# Mutational analysis of a minibinder against a DUF1871 family protein

The target was a DUF1871 family protein from Nitrobacteraceae.

Target sequence: MPSKLDLIRALLLSDWDPIGVSGCEGAENEYDRYALQVFNMLEDGAGAESIASYLTGVVTDRMSLAGRPEADHRIAARVLMIYQS

Starting binder sequence: MKLRNMSKKEQKFYRKKFQKRINKLAEKFQKNLDKAKEMGNKKALKDLAAAVRILEKIFDLEENLGDVEEIEELLDEFEEALKEIAEELKANE

Structure prediction before any mutation:
Amino acid sequence: MPSKLDLIRALLLSDWDPIGVSGCEGAENEYDRYALQVFNMLEDGAGAESIASYLTGVVTDRMSLAGRPEADHRIAARVLMIYQS
Amino acid sequence: MKLRNMSKKEQKFYRKKFQKRINKLAEKFQKNLDKAKEMGNKKALKDLAAAVRILEKIFDLEENLGDVEEIEELLDEFEEALKEIAEELKANE
């Protein structure tokens, strides 16, 4: 059975994917560091709003791209549902 | 020389200098990303994702008040990566 971390990794790659590397051979691990941080935040009791803010901050502050806060809130809600399942 | 060994005035000077340069390079990054997505250029998308790792190292060093020369070298590396990606995109137009 895939771990909750594995499911979060897959979700970030398939649906969050701010760079657009989903489906690129050899890029399957490009968001692993963010998935790990999200998982650690959930282990520490973070809610969906904190996760969404982190994801948007990655896009704006680490990638220097325009933020997508509404989309990131939807991703965070799905991540939280995975973690709680 | 590490930022942590500088005065607060010197730290502010370098933070402003680095942010100004990062803002200019971010514009180039965004242009390359938009073009790579428009073209469906998977290699360029992977190279842009790898370039984010360079930018993250810069932010880590800055946050930890690290060595100014290392930050400038990473900025040069990031700029070089963006130039190479731009040439790849132009060549496959």
């Amino acid at each position: 059975m895939p771990s909750k971390l594995d499911l979060i990794r897959a979700l970030l790659l398939s649906d969050w994917d701010p760079i657009g590397v989903s489906g690129c051979e050899g890029a399957e691990n490009e968001y692993d560091r963010y998935a790990l941080q999200v998982f650690n935040m959930l282990e520490d009791g973070a809610g969906a709003e904190s996760i969404a803010s982190y994801l948007t901050g990655v896009v704006t502050d680490r990638m220097s791209l325009a933020g997508r806060p509404e989309a990131d809130h939807r991703i965070a809600a799905r991540v939280l549902m995975i973690y709680q399942s | 020389m590490k930022l942590r060994n500088m005065s607060k005035k010197e730290q502010k000077f370098y933070r402003k200098k680095f942010q100004k340069r990062i803002n200019k390079l971010a514009e180039k990054f965004q242009k390359n990303l938009d073009k790579a997505k428009e073209m469906g250029n998977k290699k360029a998308l992977k190279d842009l994702a790898a370039a984010v790792r360079i930018l993250e190292k810069i932010f880590d060093l800055e946050e930890n008040l690290g060595d100014v020369e290392e930050i400038e070298e990473l900025l040069d590396e990031f700029e070089e990566a963006l130039k190479e990606i731009a040439e790849e995109l132009k060549a496959n137009e």

All structures and binding changes were computed, and none was measured in the laboratory.

## 1. A49Q + V52M

Introducing A49Q + V52M into the binder was predicted to weaken binding greatly. In the starting design, these helix 2 residues lay against target E30 and M63, respectively. The variant could not be placed reliably, perhaps because longer side chains crowded the interface, although neither mutation was tested alone.

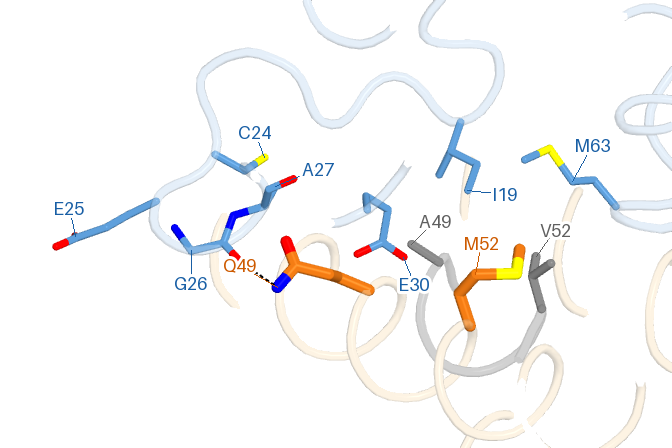
A49Q + V52M near target I19, E30 and M63, with old side chains in gray, new ones in orange and target residues in blue. Dashes in these pictures mark polar contacts in a single prediction; the discussion ignores those that don't recur across predictions.

## 2. L33Y

With L33Y, predicted affinity diminished versus the running best. Binder L33, in helix 1, had made hydrophobic contact with target loop residues I19 and L65. Tyrosine yielded no dependable bound structure, suggesting that its ring fitted there less well.

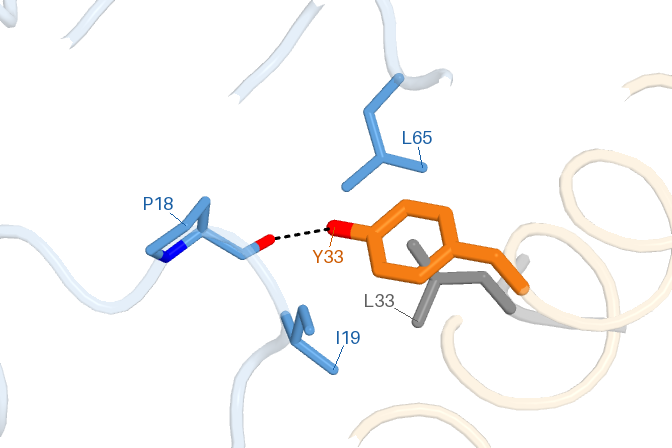
L33Y beside target P18, I19 and L65.

## 3. Q30N

Given Q30N, the binder was expected to bind far worse. Its Q30, in helix 1, had only grazed target S64, L65 and A66, yet shortening it left the binding mode uncertain. The amide's reach may have mattered, but such light contacts did not explain so large a loss.

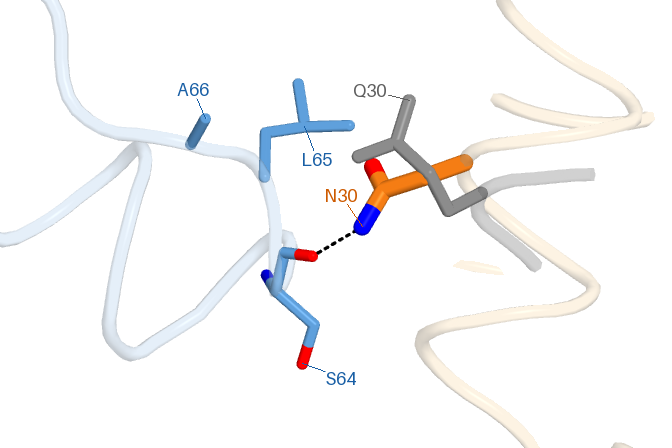
Q30N with target S64, L65 and A66.

## 4. E56F

E56F in the binder left predicted binding about as it was, and was not kept. The helix 2 glutamate had formed salt bridges with target R33 and R62 and a hydrogen bond to Y34. With phenylalanine the binder docked differently, setting the ring against target I19, E30, Y31, Y34 and M63. This packing may have offset the lost polar interactions.

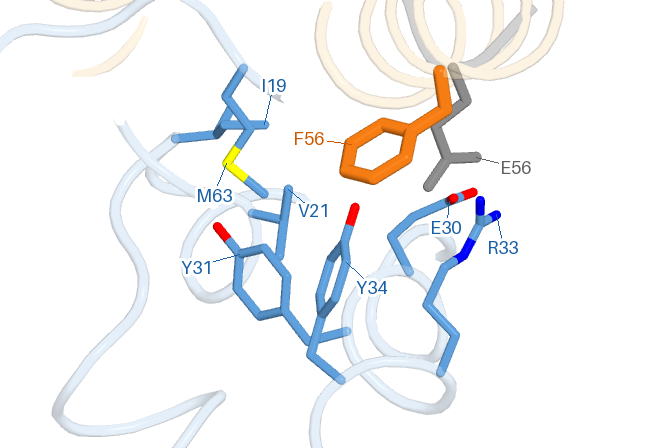
E56F among target I19, E30, Y31, Y34 and M63, with the old binder superposed on the new pose.

## 5. R53N + E56K

Modelling suggested that R53N + E56K severely hindered recognition of the target. In helix 2, R53 had paired with target E30, and E56 with target R33 and R62. No reliable complex emerged. Removing one charge and reversing the other probably spoiled this complementarity, though the two effects were not separated.

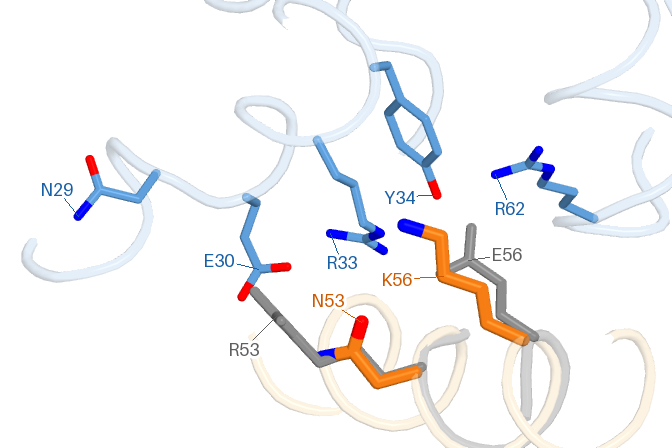
R53N + E56K superposed on the earlier pose, near target E30, R33, Y34 and R62.

## 6. F78W

Introducing F78W was predicted to improve binding greatly, and the variant became the running best. Neither residue at this helix 3 position touched the target consistently. Elsewhere, binder L55 gained contact with target M63, while binder F29 lost contact with target I19. The larger ring may have adjusted how the binder's helices packed together, but direct contacts offered no explanation.

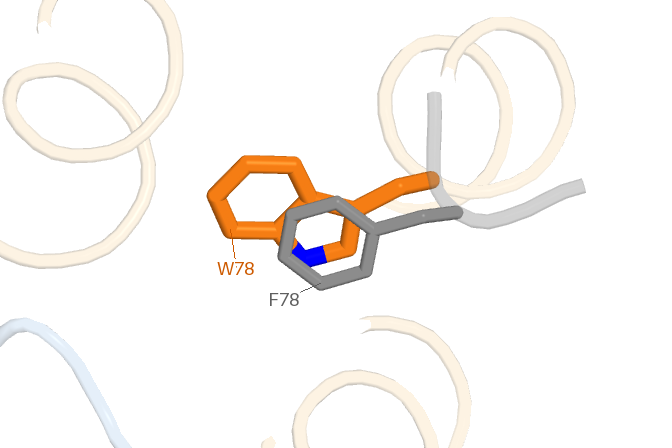
F78W, with no target residue close enough to be drawn.

## 7. A26P

With A26P, predicted affinity fell far below that of the running best. Both residues only brushed target S64. Binder D60 gained a salt bridge with target R33, but binder K37 and L55 lost their packing against target I19 and M63, respectively. Proline lacks a backbone hydrogen-bond donor and may have distorted helix 1.

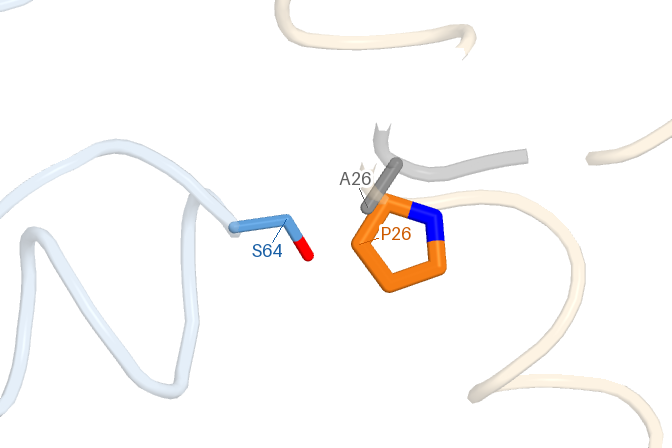
A26P next to target S64.

## 8. L33F

Given L33F, the binder was expected to bind much worse. Phenylalanine still met target I19 and L65, but binder K37 lost its hold on target P18 and I19, and binder K46 its packing against target C24. New contacts with target G20, R62 and M63 did not compensate. The bulkier ring plausibly shifted the binder against the target's loop.

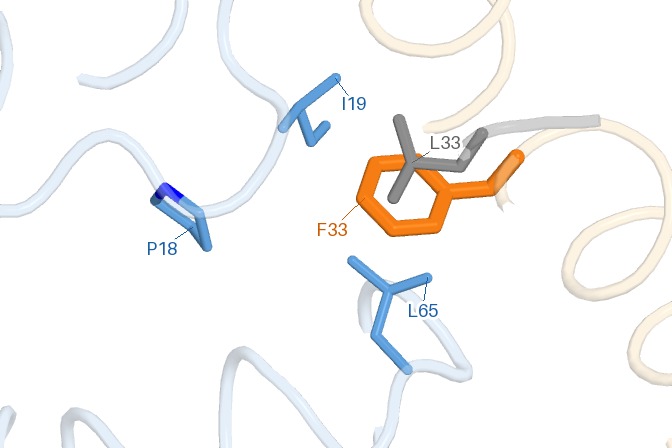
L33F beside target P18, I19 and L65.

## 9. L33Y

L33Y, now in the binder carrying F78W, sharply weakened predicted binding. Tyrosine kept leucine's contacts and added a hydrogen bond to the backbone of target P18. However, binder K37 lost its own bond to that backbone, and the packing losses matched those of L33F. This implicated ring bulk rather than the hydroxyl.

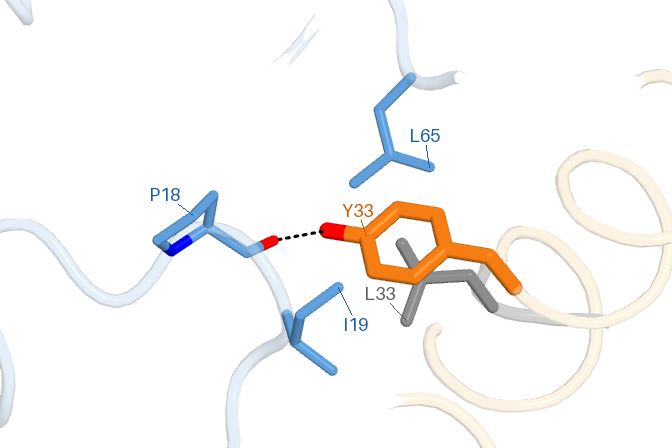
L33Y with target P18, I19 and L65.

## 10. F29W

Modelling suggested that F29W strongly hindered recognition. Binder F29, in helix 1, had rested against target L65, whereas the variant had no well-defined placement. The larger indole may have exceeded the available space.

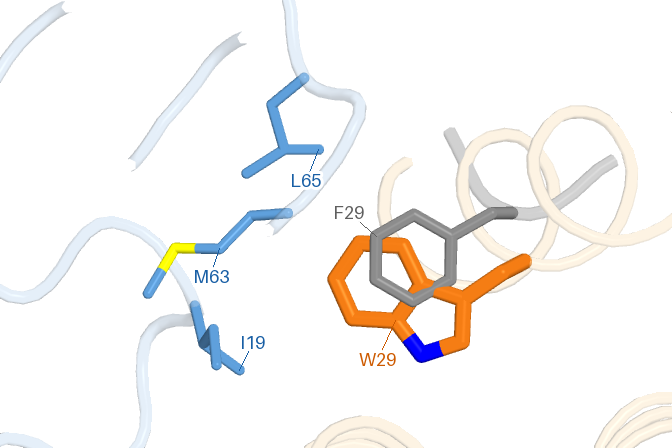
F29W near target I19, M63 and L65.

## 11. A26T + R53K

Introducing A26T + R53K was predicted to weaken binding greatly. Binder A26 had skimmed target S64, and binder R53 had formed a salt bridge with target E30. The variant gave no trustworthy complex. Threonine's low helix propensity or lysine's shorter reach could have been responsible.

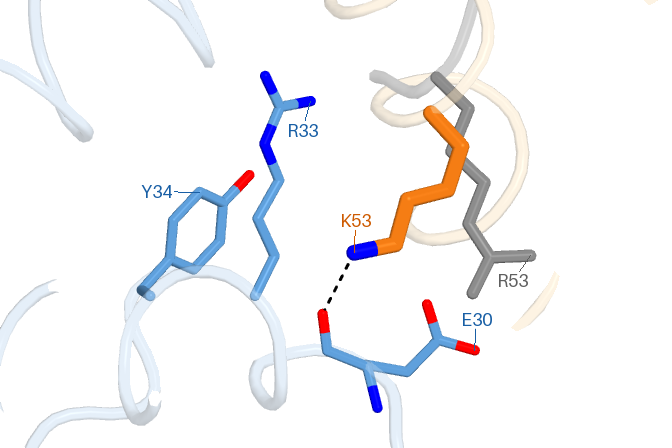
R53K near target E30, R33 and Y34.

## 12. K46L + D60L

With K46L + D60L, predicted affinity improved over the running best, and both helix 2 mutations were carried forward. Binder L46 kept the packing against target C24 but lacked lysine's hydrogen bond to the backbone of target E25. Binder L45 also reached C24, while position 60 made no persistent contact before or after. More hydrophobic cover for the cysteine may have helped, but neither mutation could be credited alone.

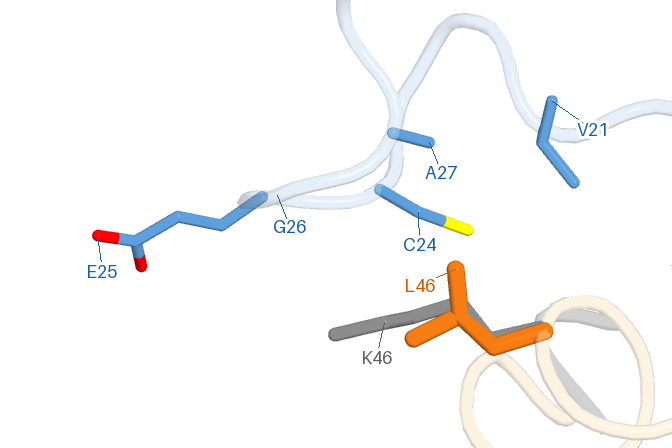
K46L beside target V21, C24 and E25.

## 13. F29Q

Given F29Q, the binder was expected to bind far better, and it became the running best. Glutamine preserved the contact with target L65 and added a hydrogen bond to the backbone of target M63, which a phenyl ring cannot supply. Binder A49 and V52 also reached target I19. Binder R53 no longer sat close to the like-charged target R33, and binder L45 lost its packing against target C24. A slimmer, polar side chain apparently seated the binder better.

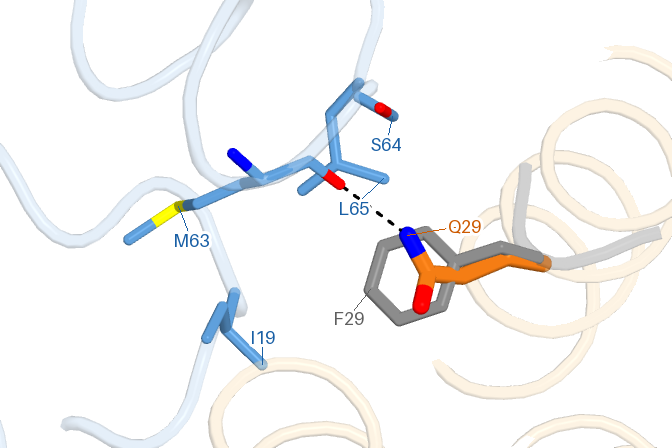
F29Q with target I19, M63, S64 and L65.

## 14. F59Y

F59Y in the binder left predicted binding essentially unchanged and was not adopted. The helix 2 ring still lay against target R62, and its hydroxyl formed a hydrogen bond to target S64. That bond may only have repaid the cost of displacing water.

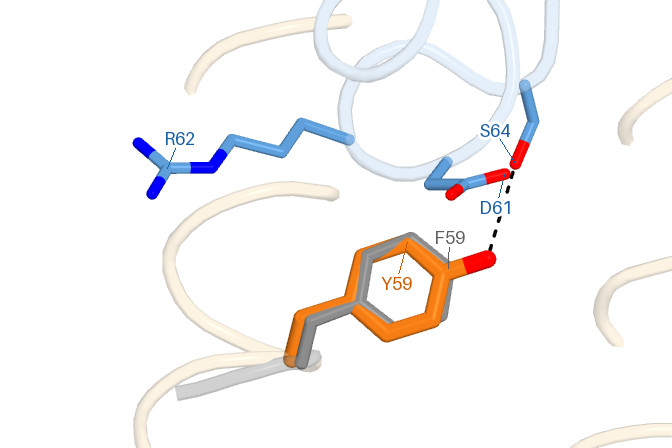
F59Y beside target D61, R62 and S64.

## 15. L55Y

Modelling suggested that L55Y did not appreciably affect recognition, so the running best stood. In helix 2, leucine had contacted target M63, whereas tyrosine also reached R62 and S64. Binder Q29, E56 and F59 gained interactions with target S64, R62 and D61, respectively. The contacts did not explain the absence of a benefit.

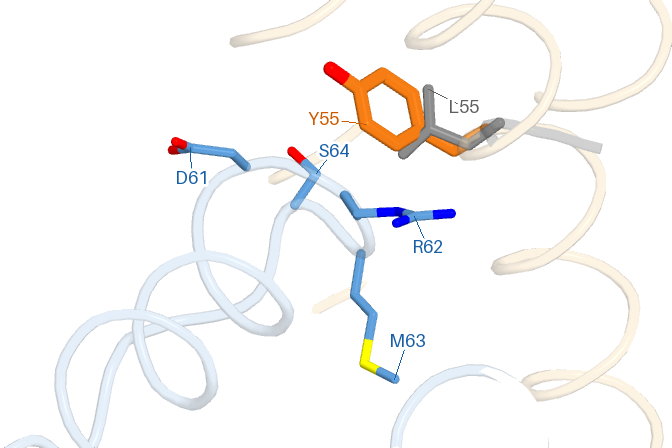
L55Y near target R62, M63 and S64.

## 16. L55I

After the introduction of L55I, binding was predicted to stay about the same, and leucine was retained. Isoleucine likewise touched target R62, M63 and S64. Elsewhere, packing was gained at target C24 and Y34, but binder Q29 lost contact with target L65, and binder R53 again approached target R33. These changes may have cancelled out.

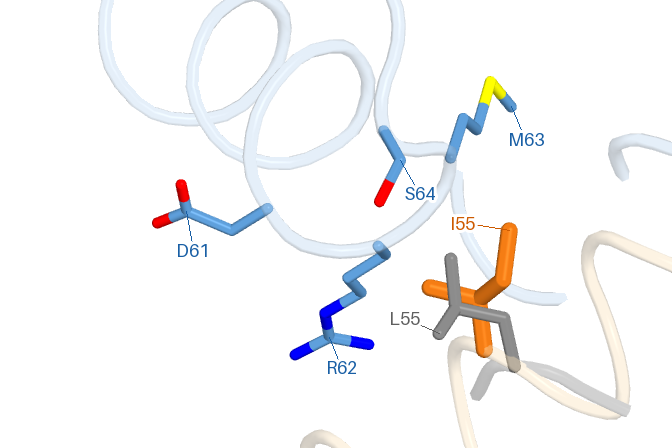
L55I near target R62, M63 and S64.

## 17. L45F

With L45F, predicted affinity diminished versus the running best. Binder L45, in helix 2, had lightly touched target I19, G20 and V21. Phenylalanine pressed against the latter two, but binder K37 lost its contacts with target P18 and I19, and binder R53 neared target R33. As at position 33, added bulk seemed to dislodge neighbouring interactions.

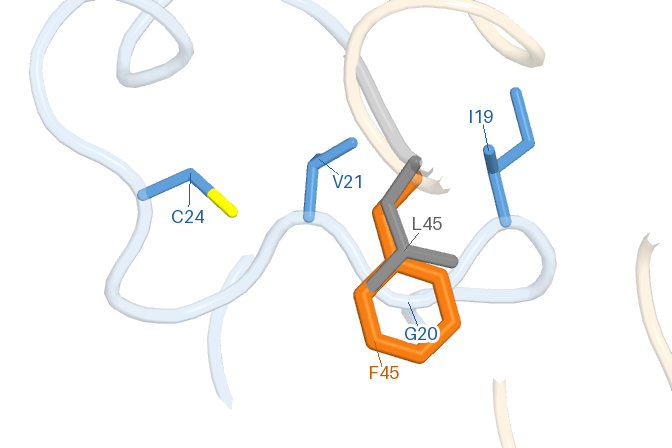
L45F beside target I19, G20, V21 and C24.

## Final design and interface preferences

The best design overall was variant 13, carrying F29Q + K46L + D60L + F78W. It had a confidently modelled interface and was predicted to bind far better than the starting design.

Final binder sequence: MKLRNMSKKEQKFYRKKFQKRINKLAEKQQKNLDKAKEMGNKKALLDLAAAVRILEKIFLLEENLGDVEEIEELLDEWEEALKEIAEELKANE

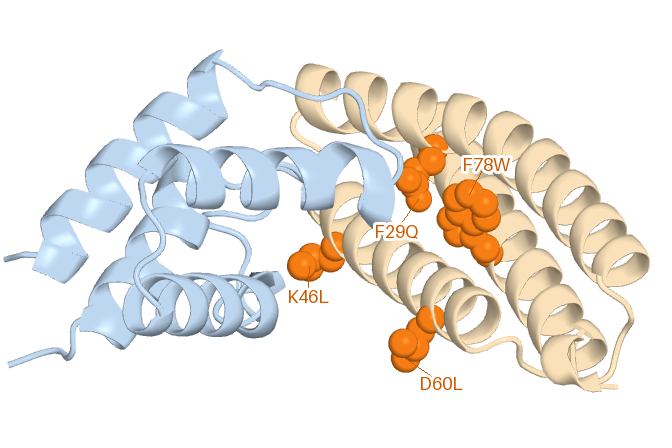
The final complex, with the target in pale blue, the binder in pale orange and side chains that differ from the start as orange spheres.

The predictions favored compact aliphatic side chains over target I19, M63 and L65, supplied by binder L33, A49 and V52. Around these, long polar side chains formed hydrogen bonds to the target's backbone: binder Q29 to M63, Q30 to A66 and K37 to P18. Binder K42 and L46 covered target C24, and binder F59 laid a ring against target R62. Complementary charges paired binder R53 with target E30 and binder E56 with target R33, although phenylalanine at 56 did comparably in another orientation. Away from the interface, tryptophan was favored at binder position 78.

The predictions disfavored aromatic rings at binder positions 33 and 45, tryptophan at 29, proline at 26 and asparagine at 30. They also disfavored enlarging 49 and 52 together, and both double mutations that replaced R53. Binder positions 55 and 59 tolerated the substitutions tried, but their extra contacts brought no predicted gain.